# Designing a minibinder for a KEOPS Cgi121-like subunit

The target is the KEOPS complex Cgi121-like subunit from Methanosarcinaceae: MEMQREIQLICGAVRISDLPGFLKTINKIASEKEITVQGLNADLIAGERHLHFAVGKALRAVAAGTNVAKDPGIEIMRYAAGERQIERSFSIGLHEGENNAVFVLLGTMNDLLLAFSELRKFIEEKPCSELLAYSDSKRQGILSLFRITDAEIEASGEEHIPELVIERVALADFLK

The starting binder has 63 residues: SEIRKIVEALFDAFLEDLSDVADEFLSKDYEDKEFVRKQKKIFKKRGYNFSTFDILEEILKNQ

Here is the predicted structure of the unmutated complex.
Amino acid sequence: MEMQREIQLICGAVRISDLPGFLKTINKIASEKEITVQGLNADLIAGERHLHFAVGKALRAVAAGTNVAKDPGIEIMRYAAGERQIERSFSIGLHEGENNAVFVLLGTMNDLLLAFSELRKFIEEKPCSELLAYSDSKRQGILSLFRITDAEIEASGEEHIPELVIERVALADFLK
Amino acid sequence: SEIRKIVEALFDAFLEDLSDVADEFLSKDYEDKEFVRKQKKIFKKRGYNFSTFDILEEILKNQ
């Protein structure tokens, strides 16, 4: 029986001057605490439902042994981006400079609590409900990343852009 | 079939939105063409006009 595995989020601003060095630090924390930590660009997340669905899809793929990425964090990134190929999924990841970020943490609550104090050193924490929400400021980046067309928007309506993103996530394993 | 798997993946993603009509339209085995048409209709009733259904219908027309 797998004991008390939890999914937790930390959202906030993070400034990254050296992306490889930052990722190495995060990976060291994750390894030492025996957890998964995956950072994503919150400006490309089309609502909490988008992220939760992607996380759920990734964890189910890992449990079923059908995952493309060995690392559960990379698998989360892949589904969140709606991409079949791991390399293409990095487009939803963190970048050098100023990030609005969400960090997805997977582990036992005890392990996650130990990791929080280390991770918060890098993050100006903000409510996830605010950073993950879809808004017009995210529109252009989201349409570009997910290749959502004007015809699709006309057919479904502007208010359904988050659902068009979820469509992409749902079909990541089938679409190119 | 691959077509059915694609439609089922969409239905799973939107199950909460579709739950009140789902039992009505999922009661029988249908051929792929009719299955896709029925599912497209269900999604359309909820305002979801996904181009995926148009693509699948075109694939089935050319079989």
């Amino acid at each position: 029986m797998e004991m008390q595995r939890e999914i937790q989020l930390i959202c906030g601003a993070v400034r990254i001057s050296d992306l490889p060095g930052f990722l190495k630090t995060i990976n060291k924390i994750a390894s030492e605490k025996e957890i998964t930590v995956q950072g994503l660009n919150a400006d490309l997340i089309a609502g909490e439902r988008h992220l939760h669905f992607a996380v759920g899809k990734a964890l189910r793929a890992v449990a079923a042994g059908t995952n493309v990425a060995k690392d559960p964090g990379i698998e989360i990134m892949r589904y969140a981006a709606g991409e079949r190929q791991i390399e293409r999924s990095f487009s939803i990841g963190l970048h050098e400079g100023e990030n609005n970020a969400v960090f997805v943490l997977l582990g036992t609550m005890n392990d996650l609590l130990l990791a929080f104090s280390e991770l918060r050193k890098f993050i100006e924490e903000k409510p996830c409900s605010e950073l993950l929400a879809y808004s017009d400021s995210k529109r252009q980046g989201i349409l570009s990343l997910f290749r959502i067309t004007d015809a699709e928007i006309e057919a479904s309506g502007e208010e359904h852009i988050p659902e068009l993103v979820i469509e992409r996530v749902a079909l990541a394993d089938f679409l190119k | 079939s691959e077509i059915r798997k694609i439609v089922e993946a969409l239905f799973d993603a939107f199950l909460e939105d579709l739950s009140d009509v789902a039992d009505e339209f999922l009661s029988k085995d249908y051929e792929d063409k009719e299955f896709v048409r029925k599912q497209k209709k269900i999604f359309k009733k909820r305002g979801y006009n996904f181009s995926t259904f148009d693509i699948l219908e075109e694939i089935l027309k050319n079989q």

The target's site is mostly helical. It offers hydrophobic side chains (F53, L164, I166, L171, F174), positive charges (R49, R60), negative charges (E152, E163, E167) and a loop histidine, H160. All structures and binding effects here come from computation, with nothing measured. Each round makes substitutions in the parent, the best binder so far.

## Helix 1 and its neighbours

What does K5E+Q39A do, in helices 1 and 3? The variant is predicted to bind better and becomes the parent. Binder position 5 rests against the target's F174 as either lysine or glutamate, while position 39 has no lasting contact in either form. The contacts do not explain the gain.

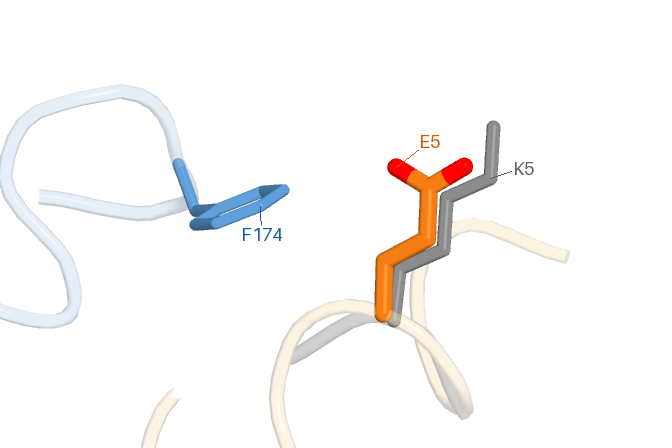
K5E beside the target's F174, with the old side chain gray, the new one orange and target residues blue. In every panel, a dashed line is a polar contact in that particular model; the text goes by what most predictions agree on, which may be fewer bonds.

How does A9D+G47K+S51T fare? Predicted affinity is much lower, so the parent stays. In helix 1, A9 only grazes the target, whereas D9 meets its F53 and forms salt bridges with its K57 and R60. Loop position 47 stays peripheral, and T51 in helix 4 hydrogen-bonds to the target's E167. However, the binder's E5 leaves F174, and its L10 trades E167 and L171 for A170. The new polar contacts may come at the cost of helix 1's fit.

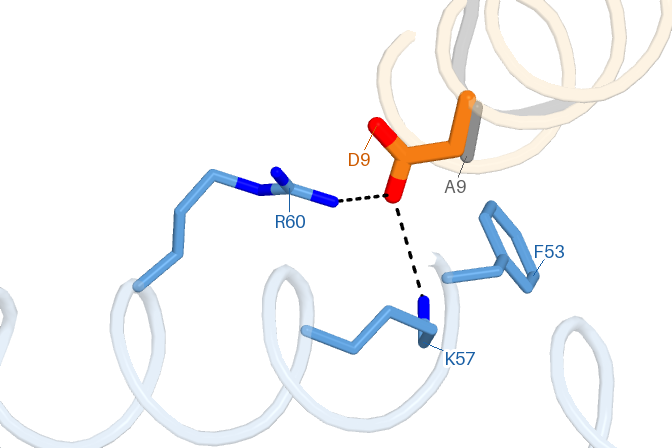
A9D with the target's F53, K57 and R60, the old binder laid onto the new pose.

What follows from A13P+F14Y, where helix 1 ends? This variant is predicted to bind far worse and is dropped. P13 keeps alanine's contacts with the target's R49 and F53 and adds I166, which position 14 loses as tyrosine. The binder shifts, its I6 leaving the target's L171 and its L10 leaving E167. Proline's rigid backbone or tyrosine's added hydroxyl could be responsible.

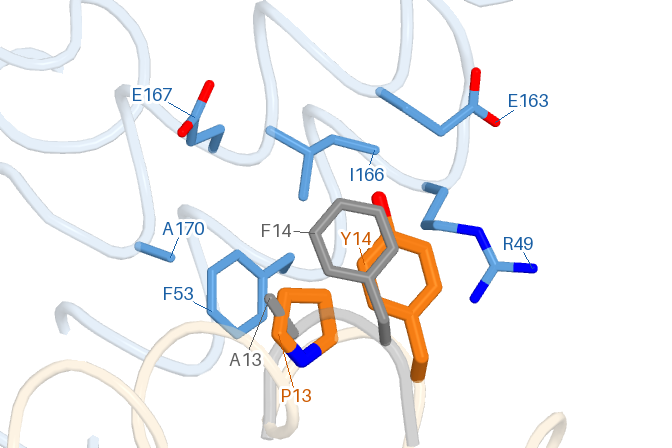
A13P+F14Y among the target's R49, F53, E163 and I166.

What about D12E+S51Y, in helices 1 and 4? Predicted affinity is about the same, and the parent is kept. The longer E12 preserves aspartate's salt bridge to the target's R60. Y51 lies against the target's A151, E152 and A155, where serine made only glancing contact, but the pair brings no net benefit.

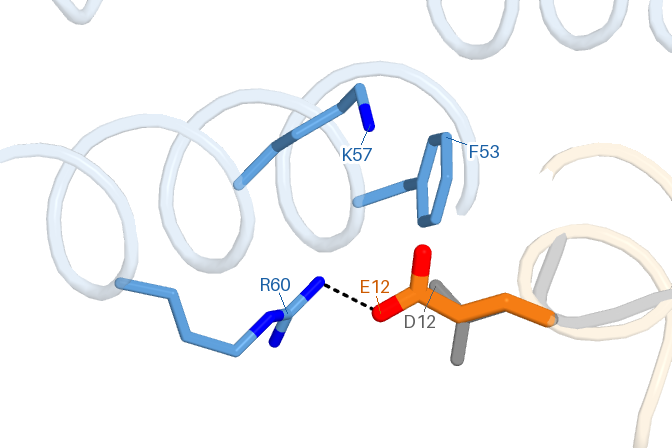
D12E near the target's F53, K57 and R60.

How does helix 1 respond to L10I+D12A? Predicted affinity falls sharply, and the variant is discarded. In the parent, L10 sits against the target's E167 and L171, and D12 pairs with its R60. The variant cannot be placed reliably. Isoleucine branches closer to the backbone and alanine has no charge, so both packing and pairing may suffer.

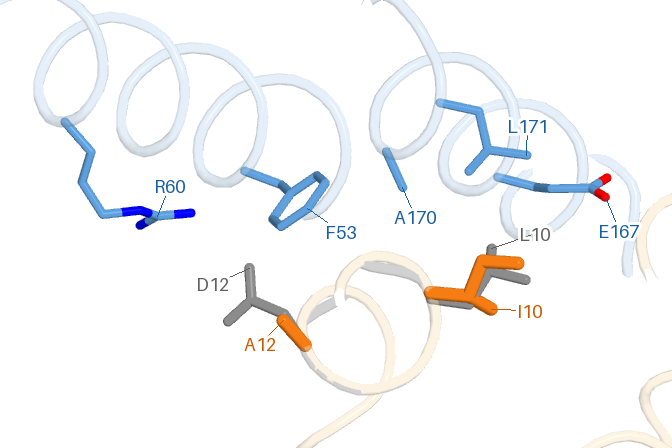
L10I+D12A laid onto the parent's pose, near the target's R60, E167 and L171.

## The loop before helix 4 and the helical flanks

What is the effect of E8D+N49V, in helix 1 and the loop before helix 4? Predicted binding is essentially unchanged, so the parent stands. Position 8 stays off the interface. V49 loses asparagine's hydrogen bond to the backbone of the target's A155, but keeps the packing there and the backbone bond to S156. The binder's Y48 also reaches the target's H160. The lost bond appears dispensable in this setting.

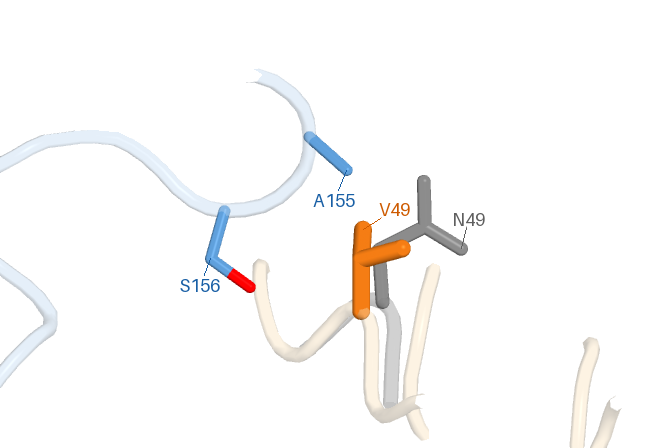
N49V beside the target's A155 and S156.

Where does E5F+F50R lead? The variant is predicted to bind much worse and is set aside. The parent's E5 touches the target's F174, and its loop residue F50 lies across E163, L164 and E167. No dependable pose emerges afterwards. Arginine might seem suited to those glutamates, but their carbon stems and L164 may prefer a flat, nonpolar ring. E5F could also contribute.

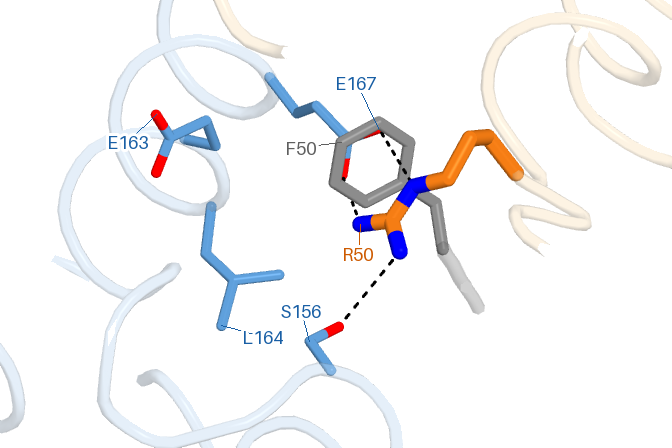
F50R with the target's S156, E163, L164 and E167.

What happens with E5K+A39I? Predicted affinity is far lower, and the parent remains. The restored K5 touches the target's F174 just as E5 does, and position 39 still sits off the interface. The contacts again give no explanation. Together with the first round, this favors the E5 and A39 combination without showing which matters.

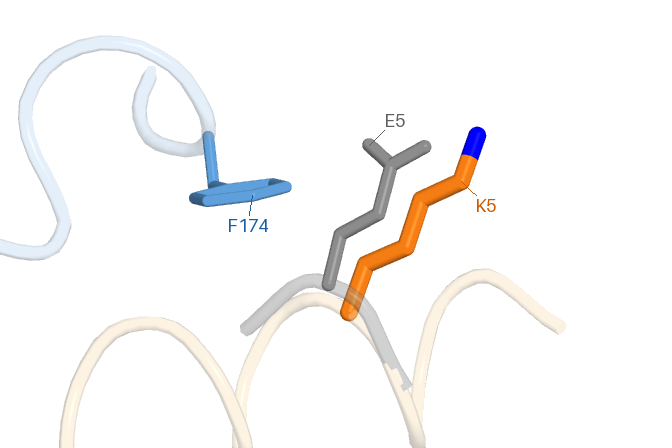
E5K beside the target's F174.

How do the loop substitutions E16D+Y48L fare? The variant is predicted to bind better, and both are carried forward. Position 16 makes no stable contact before or after. L48 keeps tyrosine's contact with the target's E163 and adds H160, although the binder's A13 loses its backbone bond to the target's R49. The smaller leucine may fit this spot more closely, but its effect is not isolated.

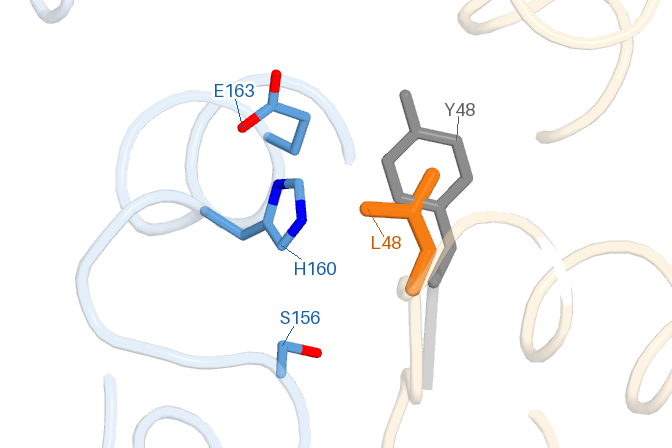
Y48L near the target's S156, H160 and E163.

## The loops around the target's E163

What does F14Y+L48V+F50Y do to the loops? Predicted affinity drops steeply, leaving the parent in place. The parent's F14, L48 and F50 all touch the target's E163, with F14 also on R49 and I166, L48 on H160, and F50 on L164 and E167. The variant has no trustworthy pose. The hydroxyls may be costly to bury, and valine may be too short.

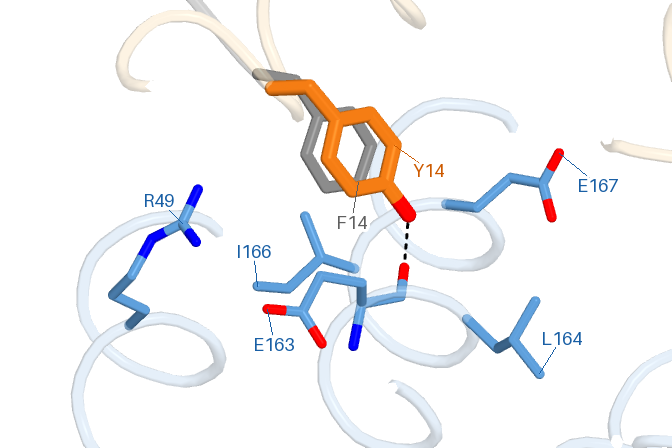
F14Y among the target's R49, E163, L164, I166 and E167.

What comes of D12N+N49K+F50L? This variant is predicted to bind far worse and is not kept. Neutral N12 loses the salt bridge to the target's R60, K49 lets go of A155, and L50 keeps E167 but loses E163 and L164. The binder's L10 and L48 also lose contacts. Its S51 gains hydrogen bonds to the target's E167, apparently too little to compensate.

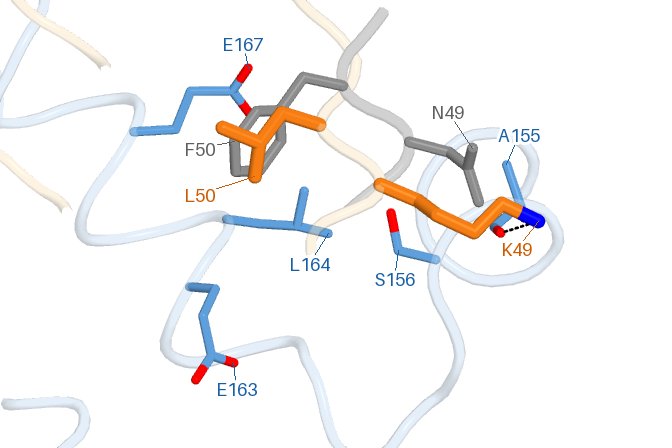
F50L+N49K with the target's A155, S156, E163, L164 and E167.

And D17E+N49G+F50Y, all in loops? Predicted affinity is much lower, so the parent carries on. E17 preserves the salt bridge to the target's R49. G49 gives up asparagine's hold on A155 and S156, Y50 only brushes the target where phenylalanine packed against it, and L48 leaves H160. Despite new contacts from the binder's A13, F14 and S51, loosening of the loop before helix 4 probably dominates.

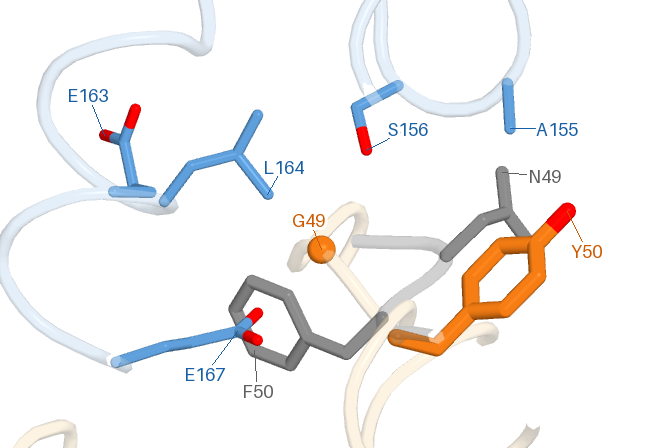
F50Y+N49G near the target's A155, S156, E163, L164 and E167.

What is the result of F14H+N49K? The variant is predicted to bind much worse and is dropped. The parent's F14 rests on the target's R49, E163 and I166, and its N49 on A155, but the variant's placement is uncertain. Histidine is smaller and more polar than phenylalanine, which may suit I166 poorly. Lysine may also share the blame.

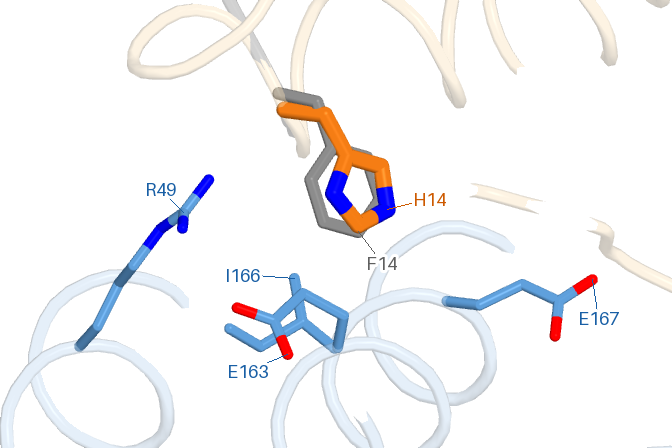
F14H laid onto the parent's pose, near the target's R49, E163, I166 and E167.

## Helix 1 and both contact loops

How does I6D+L48N turn out? Predicted affinity is far lower, and the parent is retained. In helix 1, I6 lies against the target's L171 and F174, while loop residue L48 meets its H160 and E163. With both made polar, no convincing pose is found. Aspartate would pay heavily to shed water beside such nonpolar partners, a plausible part of the loss.

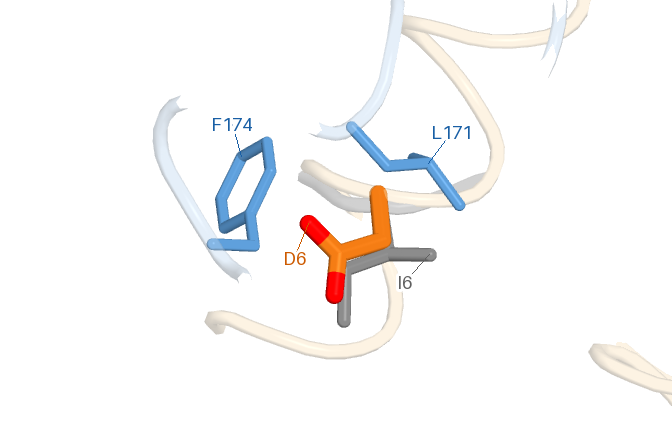
I6D laid onto the parent's pose, beside the target's L171 and F174.

What do the loops make of L15P+D17E+N49T? The variant is predicted to bind better and becomes the parent. Position 15 stays clear of the target. E17 keeps the salt bridge to the target's R49, though it nears the like-charged E163. T49 still touches A155 but lacks asparagine's hydrogen bonds, and L48 leaves H160. These contacts do not account for the gain, although proline might stiffen the loop in a useful shape.

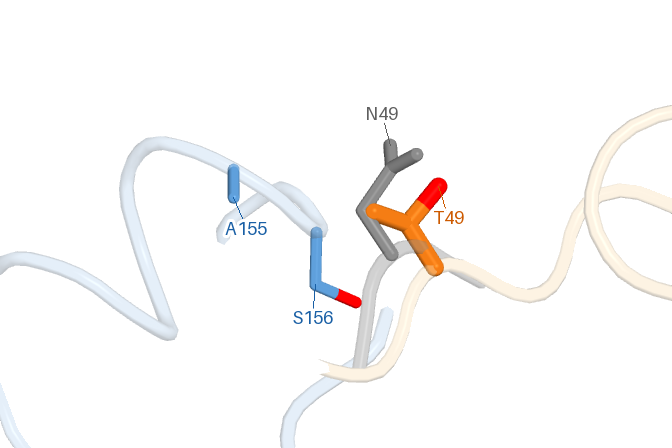
N49T beside the target's A155 and S156.

What does D12L+E17Q change? Predicted affinity falls a long way, so the parent stays. D12 in helix 1 pairs with the target's R60, and loop residue E17 with its R49. Neither neutral replacement holds a contact, and the binder shifts. These salt bridges probably help position it, and relieving repulsion from E163 does not appear to offset their loss.

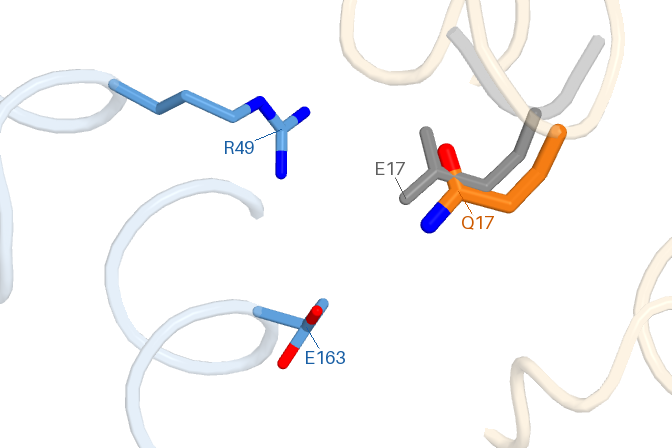
E17Q near the target's R49 and E163.

## What this target wants

The best design carries K5E+L15P+E16D+D17E+Q39A+Y48L+N49T and is predicted to bind far better than the start, with a confidently modelled interface: SEIREIVEALFDAFPDELSDVADEFLSKDYEDKEFVRKAKKIFKKRGLTFSTFDILEEILKNQ

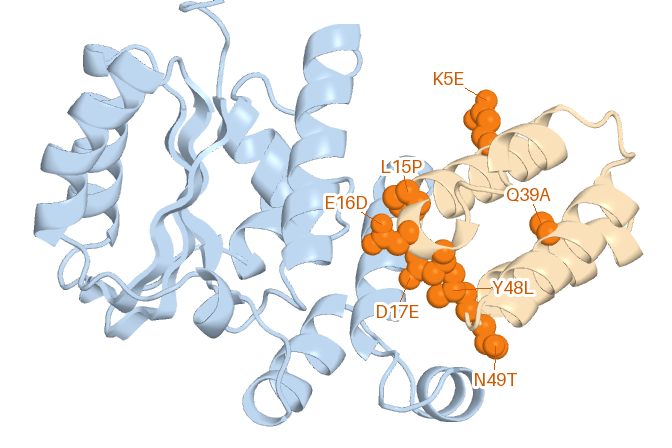
The final complex, with the target pale blue, the binder pale orange and side chains that differ from the start as orange spheres.

Because substitutions came in groups, individual preferences are inferences. The predictions favor hydrophobic side chains at the centre: binder I6 against the target's L171 and F174, L10 against E167 and L171, F14 against E163 and I166, and F50 across E163, L164 and E167. Around them, the binder's A13 meets F53, L48 meets E163, and T52 hydrogen-bonds to E167.

They also favor acids facing the target's arginines: aspartate or glutamate at binder position 12 for R60, and at 17 for R49, which D16 also reaches in the final model. Position 49 accepts asparagine, valine or threonine against the target's A155. E5, P15 and A39 belong to favored combinations, for reasons the contacts leave open.

The predictions argue against replacing either phenylalanine, even with tyrosine, making I6 and L48 polar, neutralizing the paired acids, placing lysine or glycine at 49, or adding polar contacts that disturb the packing of helix 1.